# Designing a minibinder for a type III secretion effector

An exposed strand edge poses a chemical problem: its backbone offers hydrogen bonds, but the side chains around it mix greasy surface with charge, and a partner must accommodate both. Our target, a type III secretion system effector protein from Enterobacterales, presents such an edge beside its helices. The binder has 71 residues.

Target sequence: MKDAYESVRKTKHGKEMIDKLESSNHTYIFREPRKGMEHTCYDPTEFIFYIEKDSDHTSCQSQGKDKACKMTPTPLSVVIAHEMGHAMGEKDDDPGHMNNVKKYENPVRKEMGIPDRMKY

Starting binder: QDLDAEFGFTVDVGGGNIVLLPRMSRAELRRLRRVERPYLDRLEAELRRQGLSAAAVRKVRRAVARRIRAA

In silico complex, binder last:
């Protein structure tokens, strides 16, 4: 978890998100999901990022123009960046749920040399 | 561990879990010296509400106390 978190901090966009978290008046926790939780998520009432560090996260990753995206393993650092985007205010309530991906996840992917995620 | 080196108030509490604390200025930390015990007790209670283990809560409490004393 810590190595993936620090990889996000090394990006410009990741550092901006982390700086906002540290400049808040809240204490944030990154941890494994509780027993009975089924997935990675952000709890905005308790300020907890639940991250499944051992799960096979996948996302539909760009293969370039005129090609369908390909379901590809998602690095834990990218998973963390996506959840931080929820803490920045993107709640996945838009049609297609791509606002968080476009605004917070894909900019971090780009800095890491990882192709864009094309679908939620 | 040196929790304030390059990354601000980040505490590694083991088990792959981390705690991010609000960034505080030196002046804010110096003011906390006067109310250190009440502040740490409130922080500890909050961390327990957030579901941290007793061991993890102790690690955070020690790290923050160290930072307050070093300010």
């Amino acid at each position: 978890m810590k190595d993936a978190y620090e990889s996000v901090r090394k990006t410009k966009h990741g550092k901006e998100m982390i700086d906002k978290l540290e400049s808040s008046n809240h204490t944030y926790i990154f941890r494994e999901p509780r027993k009975g939780m089924e997935h990675t998520c952000y709890d905005p009432t308790e300020f907890i990022f639940y991250i499944e560090k051992d799960s096979d996260h996948t996302s539909c990753q760009s293969q370039g123009k005129d090609k369908a995206c390909k379901m590809t393993p998602t690095p834990l650092s990218v998973v963390i960046a996506h959840e931080m985007g929820h803490a920045m205010g993107e709640k996945d309530d838009d049609p297609g749920h791509m606002n968080n991906v476009k605004k917070y996840e894909n900019p971090v992917r780009k800095e890491m040399g990882i192709p864009d995620r094309m679908k939620y | 561990q040196d929790l304030d080196a390059e990354f601000g108030f980040t505490v590694d509490v083991g088990g792959g879990n981390i705690v991010l604390l609000p960034r505080m200025s030196r002046a804010e930390l110096r003011r906390l010296r006067r109310v250190e015990r009440p502040y740490l007790d409130r922080l500890e209670a909050e961390l327990r509400r957030q579901g941290l283990s007793a061991a993890a809560v102790r690690k955070v409490r020690r790290a923050v106390a160290r930072r307050i004393r070093a300010a």

Every structure and binding effect here, however plausible, is computed rather than measured.

At the start, binder Ile18 and Leu20 pair through their backbones with target Phe30 and Tyr28, while the end of a binder helix rests against target Ile29. Each step changes the incumbent, the best design so far. Changed residues are always the binder's.

## 1. Positions 21 and 23

What happens if Leu21 goes to Lys and Arg23 to Pro? Predicted affinity decreases sharply. Lys21 gains a hydrogen bond to target Thr27, but Arg23's salt bridges to target Asp19 and Glu22 vanish, along with its backbone bond to Glu22. Proline, lacking both charge and an amide hydrogen, merely rests on target Ser23 and is the likelier culprit.

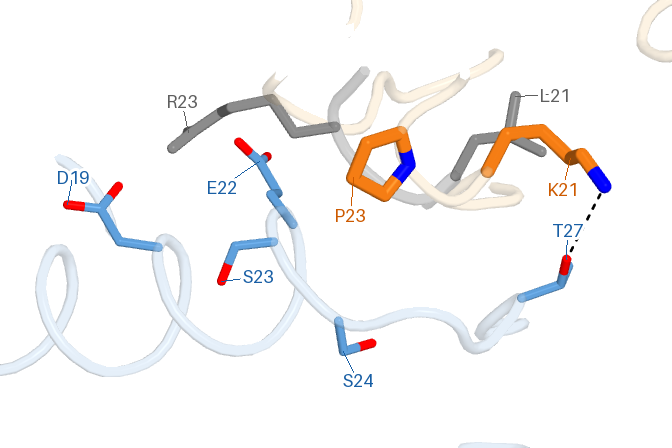
Arg23 to Pro and Leu21 to Lys near target Asp19, Glu22 and Thr27, with old side chains gray, new ones orange and target residues blue. These views use one predicted model apiece and draw its polar contacts as dashes; the discussion ignores those that don't recur across predictions.

## 2. Positions 18 and 22

How do Ile18 to Asn and Pro22 to Asn fare? The design ranks far worse. Asn18 keeps the backbone pairing but gives up isoleucine's packing against target Lys2, Tyr5 and Phe30. Asn22 trades contact with target Asn25 and His26 for a hydrogen bond to the Ser24 backbone. Strand pairing apparently needs side-chain support.

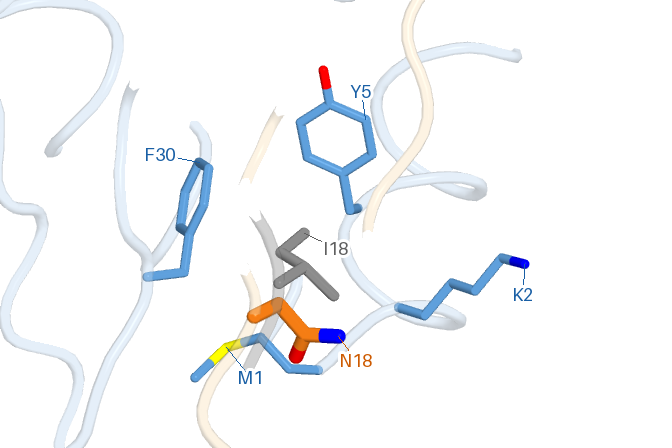
Ile18 to Asn beside target Lys2, Tyr5 and Phe30.

## 3. Positions 18 and 52

What about Ile18 to Glu with Leu52 to Ile? Predicted affinity decreases steeply, and no reliable complex emerges, so new contacts cannot be read. Leu52 had touched target Ile29, but the stronger suspicion falls on Glu18, which would put a charge against the target's Tyr5 and Phe30 rings.

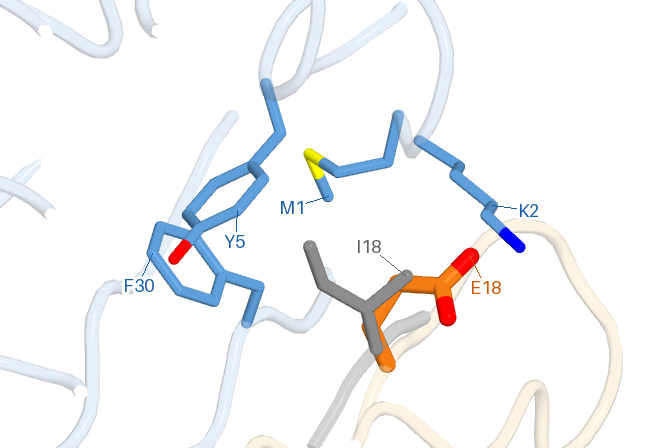
Ile18 to Glu with target Lys2, Tyr5 and Phe30.

## 4. Positions 51 and 52

Where do Gly51 to Trp and Leu52 to Ile leave us? With a design that ranks worse. Glycine's backbone bond to target Arg31 gives way to a glancing contact, Ile52 loses hold of target Ile29, and binder Gln50 no longer bonds to target Arg34. Either change could be disturbing this loop.

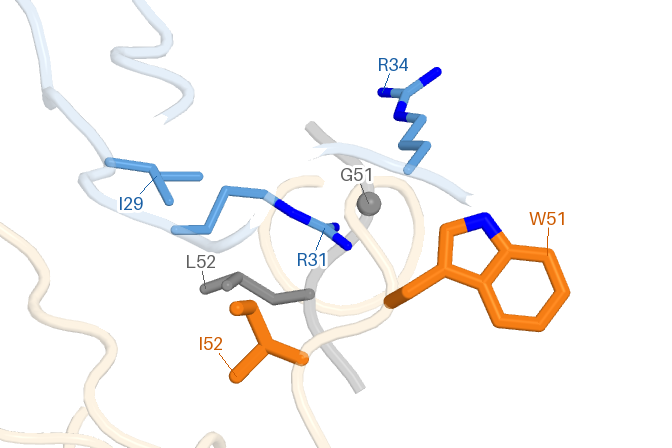
Gly51 to Trp and Leu52 to Ile near target Ile29, Arg31 and Arg34.

## 5. Positions 7 and 18

What follows from Phe7 to Met and Ile18 to Val? Predicted affinity is essentially unchanged, so the incumbent stays. Position 7 goes from no steady contact to a faint one. Val18 lets go of target Tyr5 and Phe30's side chain but packs against Met1 and Lys2, suggesting that a smaller hydrocarbon can serve.

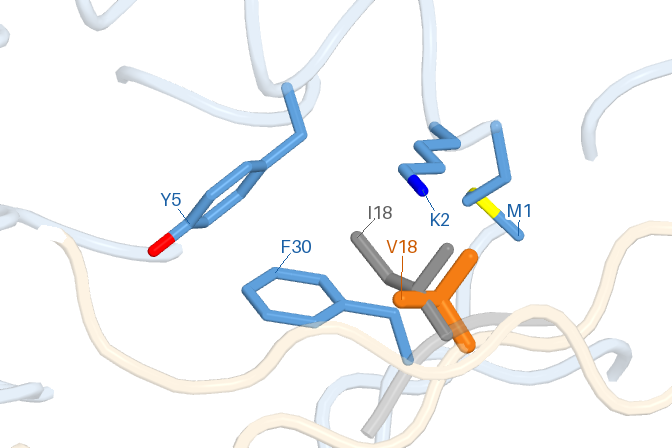
Ile18 to Val among target Met1, Lys2, Tyr5 and Phe30.

## 6. Positions 7 and 16

And Phe7 to Asn with Gly16 to Arg? The design ranks about level and is not kept. Asn7 only grazes target Glu22, and Arg16, like the glycine, just brushes the region around target Met1 and Lys53. Binder Asn17 loses its bond to the target Glu32 backbone, at no evident net cost.

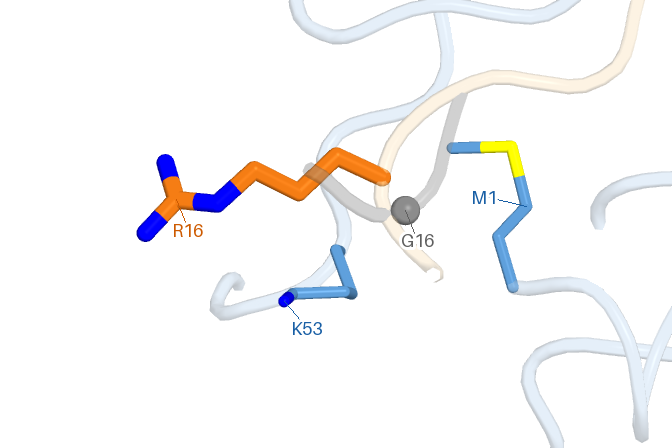
Gly16 to Arg near target Met1 and Lys53.

## 7. Positions 46 and 50

What do Glu46 to Asp and Gln50 to Arg bring? Predicted affinity increases, and this becomes the incumbent. Position 46 makes no steady target contact either way. Arg50 keeps glutamine's bonds to the backbones of target Thr27 and Glu46, adds one to Phe47, and packs against Glu46 as well as Ile29. Its long reach and hydrogen-donating tip suit backbone carbonyls, probably explaining the gain, though Asp46 may contribute indirectly.

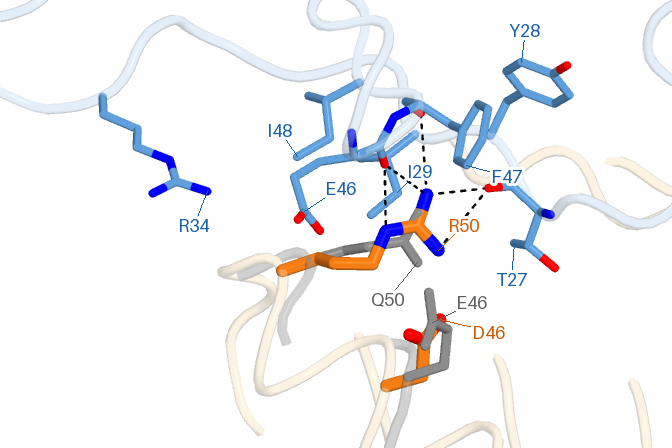
Gln50 to Arg and Glu46 to Asp, with target Thr27, Ile29, Glu46 and Phe47.

## 8. Positions 9 and 19

How does the design take Phe9 to Met and Val19 to His? It ranks much worse, with no trustworthy bound arrangement. Phe9 only skimmed target Glu22, and Val19 target Thr27 and Tyr28, so contacts do not explain this. Perhaps these residues support the binder's own strands.

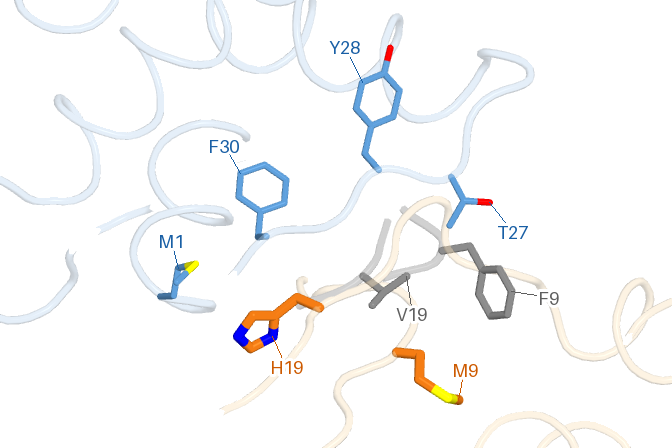
Val19 to His and Phe9 to Met, with target Thr27, Tyr28 and Phe30.

## 9. Positions 18 and 20

What comes of Ile18 to Thr and Leu20 to Arg? A large decrease in predicted affinity. Thr18 retains only its backbone pairing. Arg20 forms a salt bridge with target Glu22, but leaves target Leu21 and approaches the like charge of target Arg9, while binder Arg23 loses target Asp19. The new bridge seems poor compensation for lost nonpolar packing.

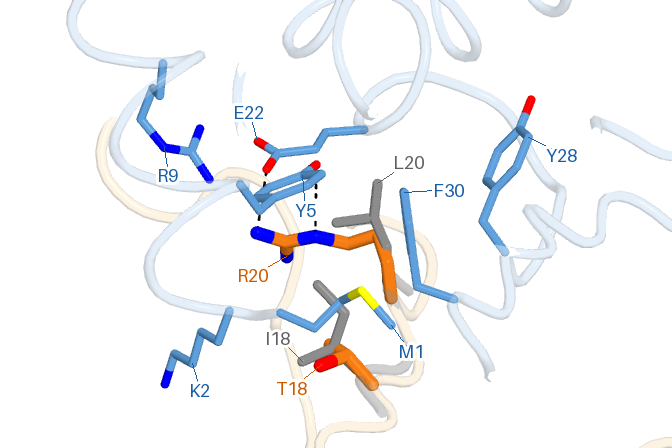
Leu20 to Arg and Ile18 to Thr near target Tyr5, Arg9, Glu22 and Phe30.

## 10. Positions 20 and 49

Now Leu20 to Tyr and Arg49 to Phe: which way does it go? The design ranks far worse, and its placement on the target is uncertain. Phenylalanine cannot reproduce Arg49's salt bridge to target Glu46, and tyrosine may fit badly where leucine nestled against target Leu21, Glu22 and Tyr28.

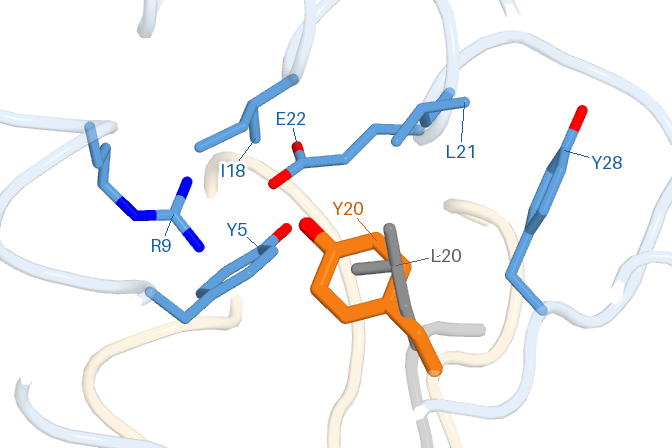
Leu20 to Tyr beside target Leu21, Glu22 and Tyr28.

## 11. Positions 15 and 22

What is the effect of Gly15 to Gln and Pro22 to Gln? Predicted affinity decreases. Position 15 firms a light touch on target Lys53 into a backbone hydrogen bond, but Gln22 abandons target His26 and Thr27 for Ser24. Proline's compact, rigid ring may hold this loop better.

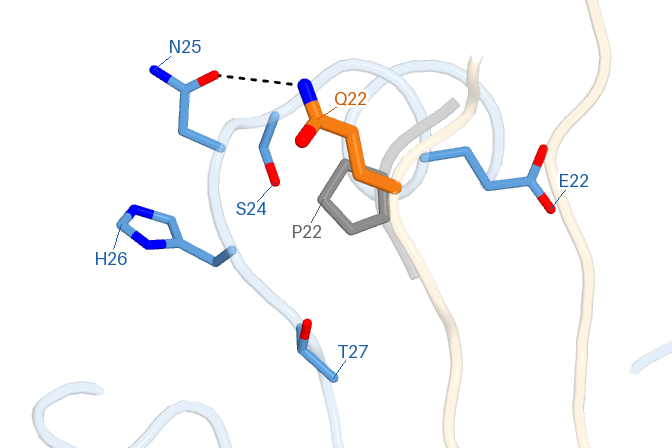
Pro22 to Gln near target Ser24, His26 and Thr27.

## 12. Positions 10 and 21

How about Thr10 to Val and Leu21 to Met? The design ranks better and takes over as incumbent. Val10 exchanges a hydrogen bond to target Arg9 for packing against Tyr5, and flexible Met21 settles onto target Thr27, which leucine hardly reached. Binder Leu20 also meets Tyr5, Ile18 reaches Met1, and Arg23 bonds to Ser23. Fuller nonpolar coverage is a plausible cause, although the credit cannot be divided.

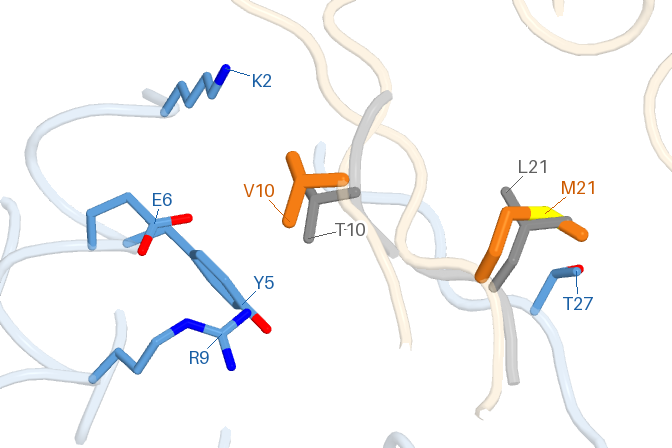
Thr10 to Val and Leu21 to Met, with target Tyr5, Arg9 and Thr27.

## 13. Positions 20 and 21

What if Leu20 goes to Tyr and Met21 to Tyr? Predicted affinity decreases greatly. Tyr20 hydrogen-bonds to target Glu22 and reaches target Ile18, but loses target Tyr5 and Leu21, while Tyr21 scarcely meets Thr27. Binder Arg23 also loses its links to target Asp19 and Ser23. The rings may be too bulky to seat the strand as before.

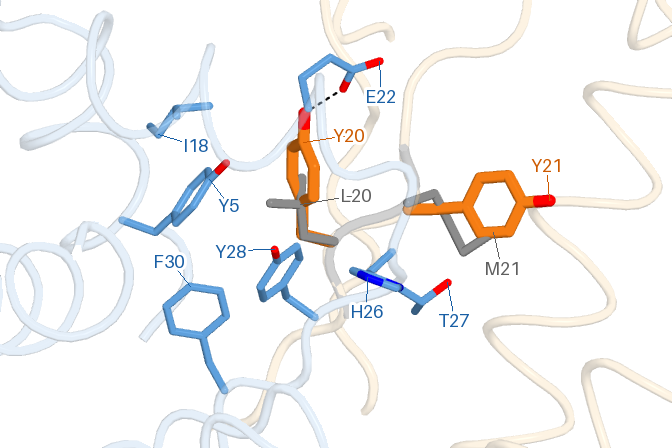
Leu20 to Tyr and Met21 to Tyr near target Tyr5, Glu22, Thr27 and Tyr28.

## 14. Positions 22 and 51

How does Pro22 to Gln do alongside Gly51 to Tyr? It ranks worse. Tyr51 keeps the backbone bond to target Arg31 and adds packing against Arg34 and Ile48. Gln22, however, holds only target Asn25, releasing His26 and Thr27, and binder Met21 slips off Thr27 too. This echoes step 11, though tyrosine may share the blame.

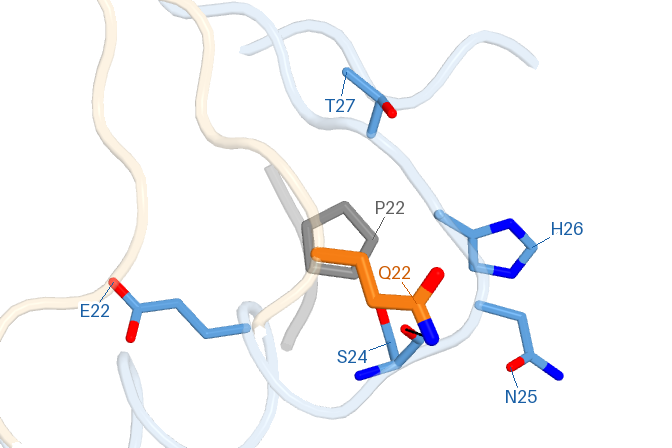
Pro22 to Gln beside target Asn25, His26 and Thr27.

## 15. Positions 20 and 50

What do we get from Leu20 to Met and Arg50 to Gln? Predicted affinity decreases. Met20 preserves leucine's contacts and adds target Phe30. Gln50 loses the bonds to the target's Phe47 backbone and Thr27 side chain, plus the packing against Glu46. That fits arginine having helped in step 7, without clearing methionine.

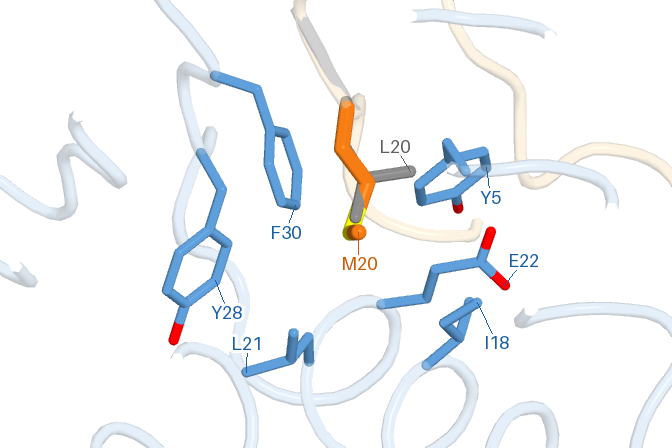
Leu20 to Met among target Tyr5, Leu21, Tyr28 and Phe30.

## 16. Positions 17 and 18

What about Asn17 to Glu and Ile18 to Met? The ranking barely moves, and the incumbent stands. Glu17 swaps a bond to the target Glu32 backbone for a salt bridge with target Arg31, perhaps an even trade. Met18 reproduces isoleucine's contacts with target Met1, Lys2, Tyr5 and Phe30.

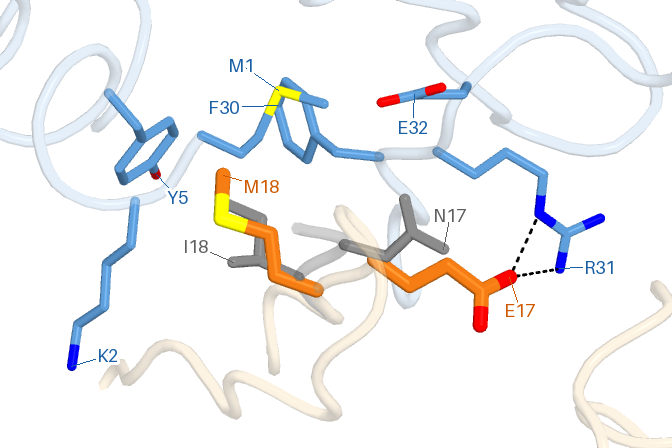
Ile18 to Met and Asn17 to Glu near target Tyr5, Phe30, Arg31 and Glu32.

## What this target wants

The best design comes from step 12, carrying Thr10 to Val, Leu21 to Met, Glu46 to Asp and Gln50 to Arg. It ranks far better than the start, with a confidently modelled interface.

Final binder: QDLDAEFGFVVDVGGGNIVLMPRMSRAELRRLRRVERPYLDRLEADLRRRGLSAAAVRKVRRAVARRIRAA

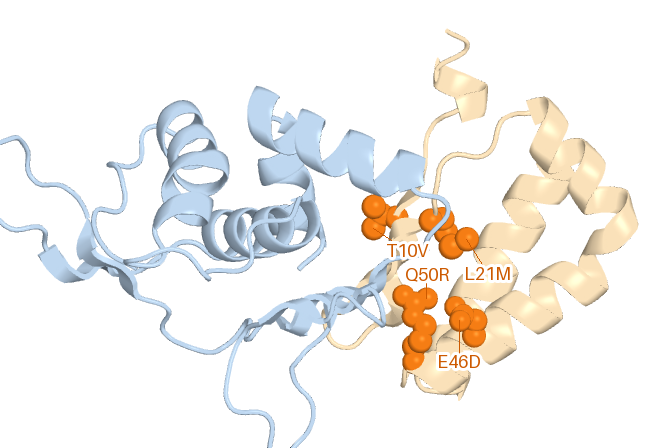
The whole final complex, target pale blue and binder pale orange, with side chains that differ from the start as orange spheres.

The predictions favor a strand paired with target Tyr28 and Phe30 and backed by aliphatic side chains: isoleucine, valine or methionine at binder position 18, leucine at 20, valine at 10 against target Tyr5, and methionine at 21 against target Thr27. Beyond the strand, they favor Pro22 against the target's loop, Arg23 facing target Asp19 and Glu22, and Arg50 reaching the target backbone, with Gly51 and Leu52 preserved beside it.

Since changes came in pairs, individual preferences remain inferences. Still, the predictions argue against polar residues at 18, arginine or tyrosine at 20, amides at 22, aromatics at 51, and replacing Phe9 and Val19 together. In these models, a new hydrogen bond or salt bridge seldom makes up for lost packing.